The target is the U-box domain of U-box domain-containing protein 7 from Arabidopsis thaliana.

Target sequence: VPPEELRCPISLQLMCDPVIIASGQTYERVCIEKWFSDGHNTCPKTQQQLPHISLTPNNCVKGLIASWCEQNGTQ

Starting minibinder sequence: SDHAAAEAALSPEERRQYRRLLAIRWYVAEQFAKEGLRNPRLRRRFERLYRRARRLAKREPYSERVRELFRELFRIIRAQ

Modelled complex:
Amino acid sequence: VPPEELRCPISLQLMCDPVIIASGQTYERVCIEKWFSDGHNTCPKTQQQLPHISLTPNNCVKGLIASWCEQNGTQ
Amino acid sequence: SDHAAAEAALSPEERRQYRRLLAIRWYVAEQFAKEGLRNPRLRRRFERLYRRARRLAKREPYSERVRELFRELFRIIRAQ
Repeated sequence: VPPEELRCPISLQLMCDPVIIASGQTYERVCIEKWFSDGHNTCPKTQQQLPHISLTPNNCVKGLIASWCEQNGTQ
Repeated sequence: SDHAAAEAALSPEERRQYRRLLAIRWYVAEQFAKEGLRNPRLRRRFERLYRRARRLAKREPYSERVRELFRELFRIIRAQ
């Protein structure tokens, strides 16, 4: 079972395209985009209202996921 | 390990936060169902599983069975 930090709080899956939002939490891009696209502006995990909804790639987590998958034999 | 037992140990505030996050998870899954997945085979599989998971969630919204169905929904989304 992958570490919690490598899984999206929405999808519960390892993230293909992890992105950081204004709260500092990381999500799967397609999942958090669905949440924001209807005008929501809160962090799902923390309930924090966000000053903006810009998404920033989390290359650190992306690299950790790639390393975890290599070590554990996952595709 | 019994995830239901671990969640039962949460404070009332932690349970409320968990339930709000769960509602958001269902909201996101619903948006994918409405939009329709790009791959037709995965779209049909997702829609059938989504309806089944929704029905079970009406009876047992916090059960491990619902959680497993939910994880499978997002595995399908990721595979497309």

All structures here are modeled, so every effect on binding is a prediction rather than a measurement.

Step 1 is F32L, in helix 2 of the binder, and it comes out far ahead of the starting design in the prediction. F32 rests against the target's V30 and K34, whereas the smaller leucine keeps only K34. Elsewhere, binder E35 packs against target K34 as binder V28 leaves it, binder R67 and F70 reach target L12, and binder R78 loses target C16. The helices may settle a little differently, but these contacts do not clearly explain so large a gain. This variant becomes the current lead.

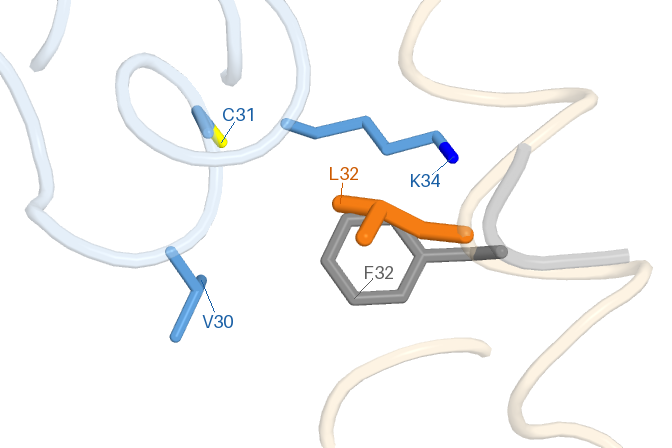
F32L is shown with the old side chain in gray, the new one in orange, and target residues V30, C31 and K34 in blue. Dashes in these pictures mark polar contacts in a single prediction; a bond that most other predictions lack is treated as absent in the text.

Step 2, F74L in helix 4, scores below the current lead. The phenylalanine ring spans target S11 and Q13, in a loop, and C31, in a helix. Leucine holds the loop residues but falls short of C31, although that need not be the cause of the drop. Binder L32 picks up target V30 and binder R78 hydrogen-bonds to target Q13, without making up the difference. The mutation is dropped.

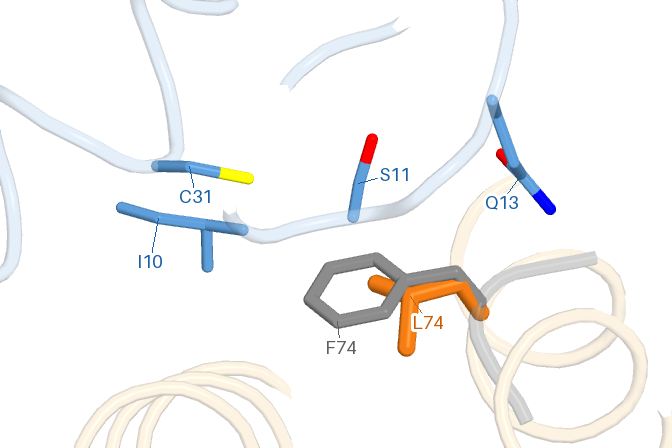
F74L is shown beside target I10, S11, Q13 and C31.

With F74N in step 3, predicted affinity is slightly higher. Like leucine, asparagine touches target S11 and Q13 and gives up C31, but its amide also forms a hydrogen bond to the S11 backbone. Loops often leave backbone groups available to polar partners, and this bond plausibly explains why two side chains of similar size fare differently. N74 joins the current lead.

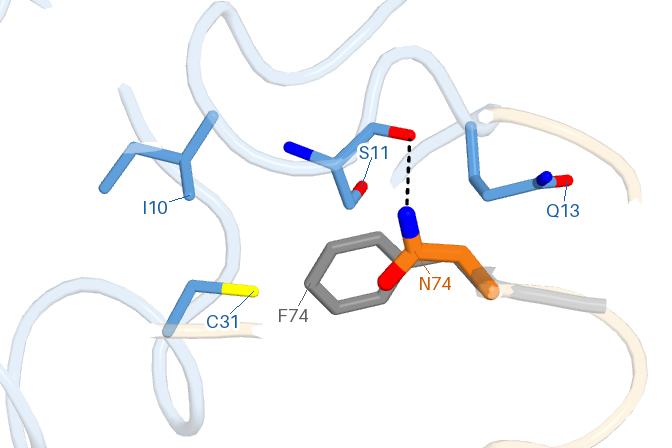
F74N is shown with target I10, S11, Q13 and C31.

Step 4 combines I24A+N74F+R75A and scores about level with the current lead. In helix 2, alanine still touches target W35 and P44, as I24 does, and neighboring binder V28 now meets W35 too. In helix 4, F74 trades the backbone hydrogen bond for packing against target I10 and C31, while position 75 only grazes target Q13 as either arginine or alanine. The mutations may each be neutral or may offset one another. The combination is not kept.

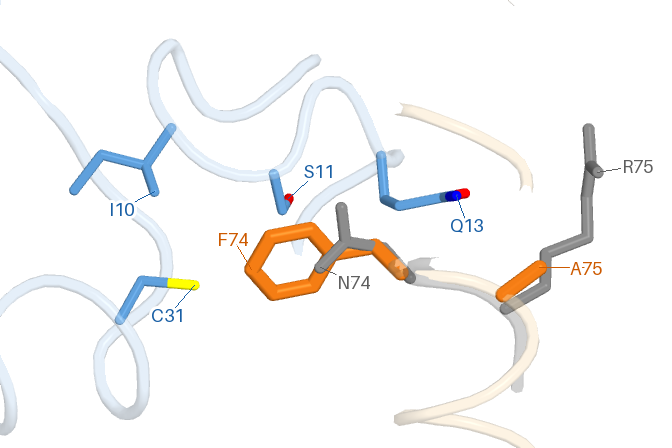
N74F+R75A is shown near target I10, S11, Q13 and C31.

In step 5, Q31E in helix 2 leaves predicted affinity essentially unchanged. Glutamine lies against target K34, and glutamate adds a salt bridge to that contact. It also brings a negative charge close to target D38, so attraction and repulsion may roughly cancel. The current lead keeps Q31.

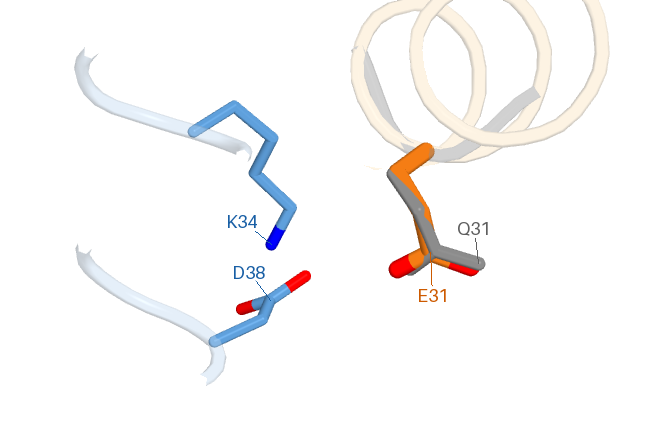
Q31E is shown with target K34 and D38.

Step 6, L10M+W26F+N74F, is predicted to stabilize the complex slightly. Binder positions 10, in a loop, and 26, in helix 2, make no lasting contact with the target before or after mutation. F74 regains target C31 and loses the hydrogen bond to the S11 backbone, while binder Q17 loses its bond to the backbone of target K45. These contacts do not account for the gain, and no single mutation can take the credit. All three are carried into the current lead.

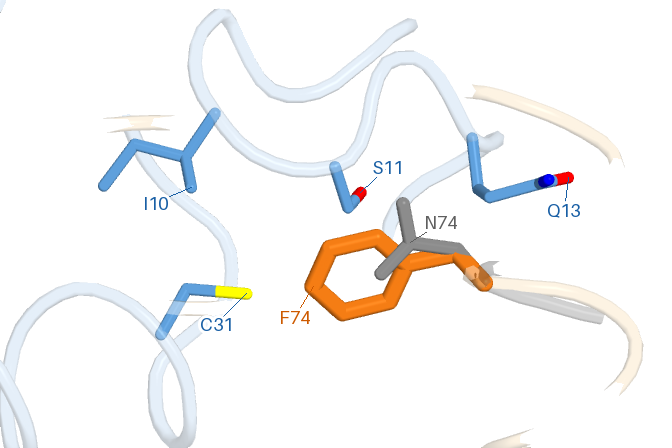
N74F is shown among target I10, S11, Q13 and C31.

Step 7 tests Q17H+E35D+R78N, which comes out about even in the prediction. In helix 2, Q17 touches only target Q47, whereas histidine packs against T46 and Q47 and makes backbone-mediated hydrogen bonds with K45 and Q47. The shorter D35 keeps the salt bridge to target K34 but loses the packing. In helix 4, N78 merely brushes target Q13, giving up arginine's salt bridge to target E28 and its hydrogen bond to the L14 backbone. Gains at one site may balance losses at the others. The current lead stands.

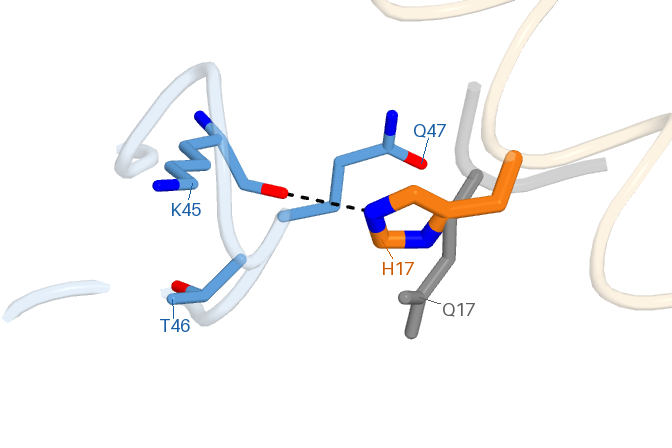
Q17H is shown alongside target K45, T46 and Q47.

Step 8 takes I24A alone, and predicted affinity hardly moves. Isoleucine covers target W35 and P44, while alanine here retains only W35. Binder V28 again moves into contact with W35, and binder Q17 gains a backbone hydrogen bond with target Q47, which may compensate for the smaller side chain. I24 stays.

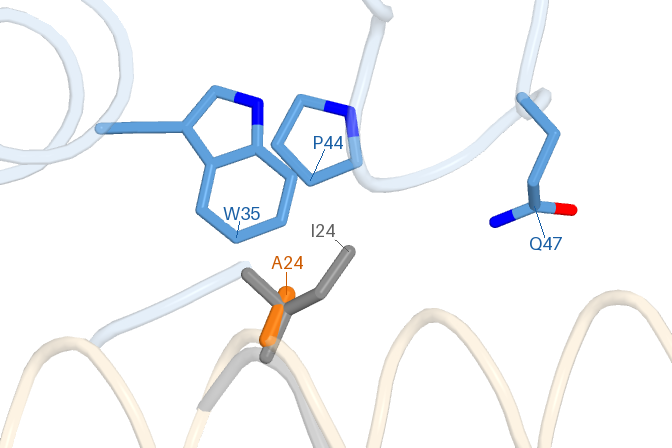
I24A is shown with target W35, P44 and Q47.

Q17V, in step 9, scores about the same as the current lead. Glutamine's packing against target Q47 gives way to glancing contacts between the short, branched valine and target K45 and Q47. That packing therefore seems to contribute little. Valine is not adopted.

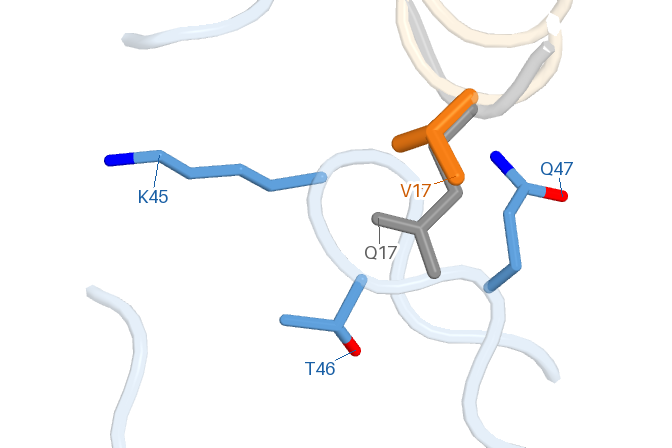
Q17V is shown near target K45, T46 and Q47.

Step 10 tries Q17Y, which is predicted neither to stabilize nor to destabilize the complex appreciably. Tyrosine lies against target Q47 much as glutamine does. Binder V28 and L32 gain target W35 and C31, respectively, while binder L21 loses target K45 and binder E35 nears the like charge of target D38. With amide, aliphatic and aromatic side chains faring alike, position 17 appears permissive. The current lead retains Q17.

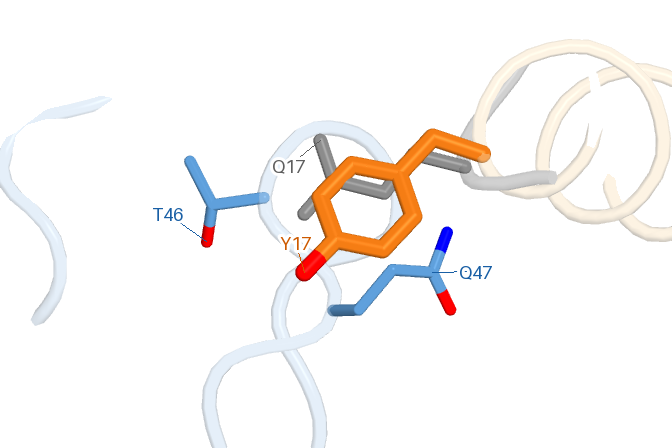
Q17Y is shown beside target T46 and Q47.

Step 11, Q17E+E35D+R45E, comes out far behind in the prediction. In the current lead, Q17 touches target Q47, E35 pairs with target K34, and R45, in helix 3, has no persistent target contact. The variant cannot be placed reliably on the target, so there are no new contacts to interpret. Q17E and R45E make the binder more negative, which might disfavor its approach to acidic target residues or disturb its own helices. E35D appears in step 7 without such a penalty, but none of the three is tested alone. The set is discarded.

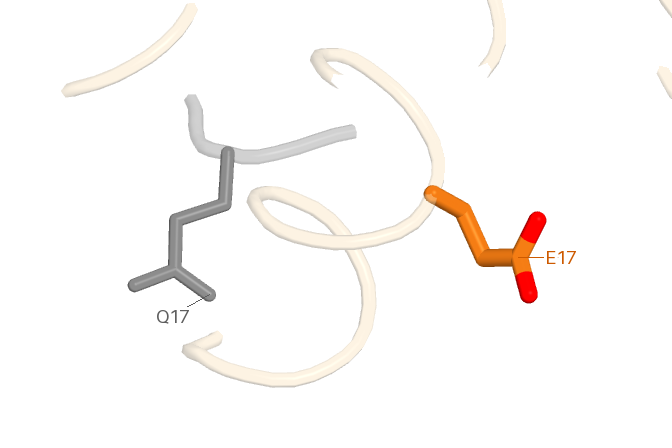
Q17E is shown with the old binder laid onto the new pose, where no target residue is close enough to be drawn.

For I24V+K34R+A53L in step 12, predicted affinity is about unchanged. Valine preserves isoleucine's contacts with target W35 and P44 and adds I10. The binder's own positions 34, in helix 2, and 53, in helix 3, have no steady hold on the target in either form. Binder R25 gains a hydrogen bond to the backbone of target I10, but binder F70 and F74 lose some packing along target S11 to Q13. Contact seems to be redistributed with no net benefit, and the current lead remains.

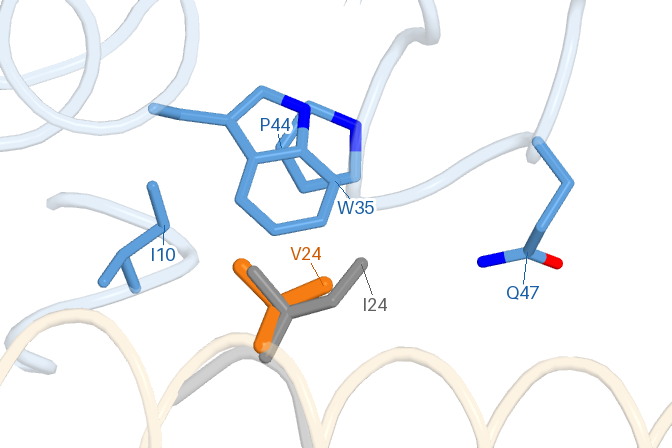
I24V is shown with target I10, W35, P44 and Q47.

Step 13 is the reversion L32F, and it scores on a par with the current lead. Leucine touches only target K34, while the ring also reaches V30 and C31. In exchange, binder V28 shifts from target C31 to K34, binder E35 loses its packing against K34, and binder R78 loses its bond to the target L14 backbone. Set against step 1, this suggests that leucine's advantage depends on the rest of the sequence, though the contacts do not show why. L32 is kept.

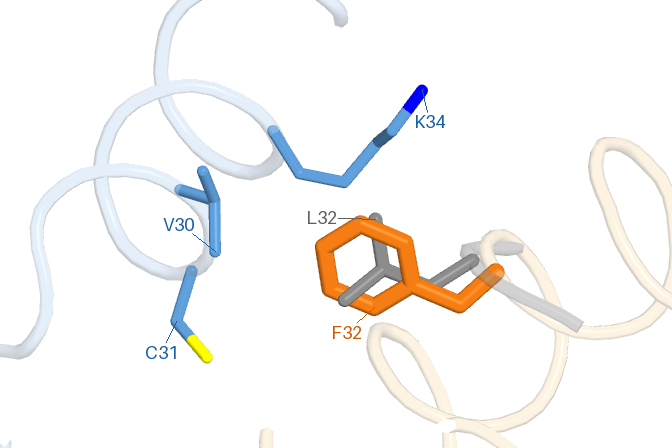
L32F is shown next to target V30, C31 and K34.

In step 14, R20N in helix 2 makes little difference to the prediction. Both side chains pack against target Q47, and asparagine adds a hydrogen bond to it. Binder L21 gains target P9, but binder F70 and F74 lose loop contacts, and like charges draw together: binder E35 with target D38, and binder R67 with target R7. These costs may cancel the new bond. The mutation is not carried forward.

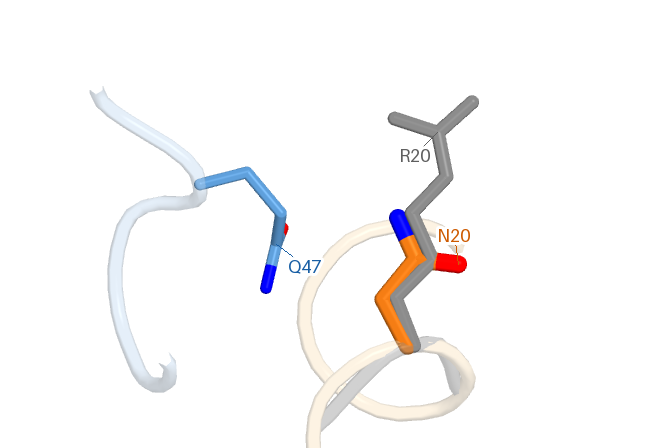
R20N is shown with target Q47.

The best design overall is the lead from step 6, which differs from the start by L10M+W26F+F32L. Its predicted affinity is far higher than the starting design's, and its interface is modeled with confidence.

Final sequence: SDHAAAEAAMSPEERRQYRRLLAIRFYVAEQLAKEGLRNPRLRRRFERLYRRARRLAKREPYSERVRELFRELFRIIRAQ

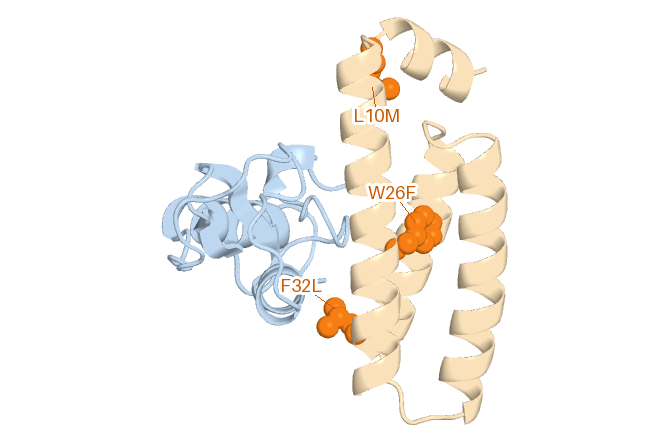
The final complex is shown with the target in pale blue, the binder in pale orange, and the side chains that differ from the start as orange spheres.

The predictions favor a binder that meets this target with helices 2 and 4. Helix 2 supplies a nonpolar face: L21 and I24 cover target P44, I24 also meets W35, and V28 covers I10 and C31. Smaller nonpolar residues are tolerated at binder position 24. At position 32, against target K34, leucine is far ahead of phenylalanine in one background and level in another. Around this face, binder R25 hydrogen-bonds to the target P9 backbone, Y27 to target D38, and the acidic E35 pairs with target K34. Binder L21, R25, Y27 and V28 are never varied, so their roles rest on modeled contacts alone.

On helix 4, R67, F70 and R71 gather around target L12, and R78 reaches target L14 and E28. At binder position 74, the predictions favor either a ring that reaches target C31 or an amide that bonds to the S11 backbone, and they disfavor leucine. Extra polar contacts from binder positions 17, 20 and 31 bring no clear predicted gain in these variants, where they come with lost contacts or nearby like charges. The clearest thing to avoid is the acidic combination Q17E+E35D+R45E.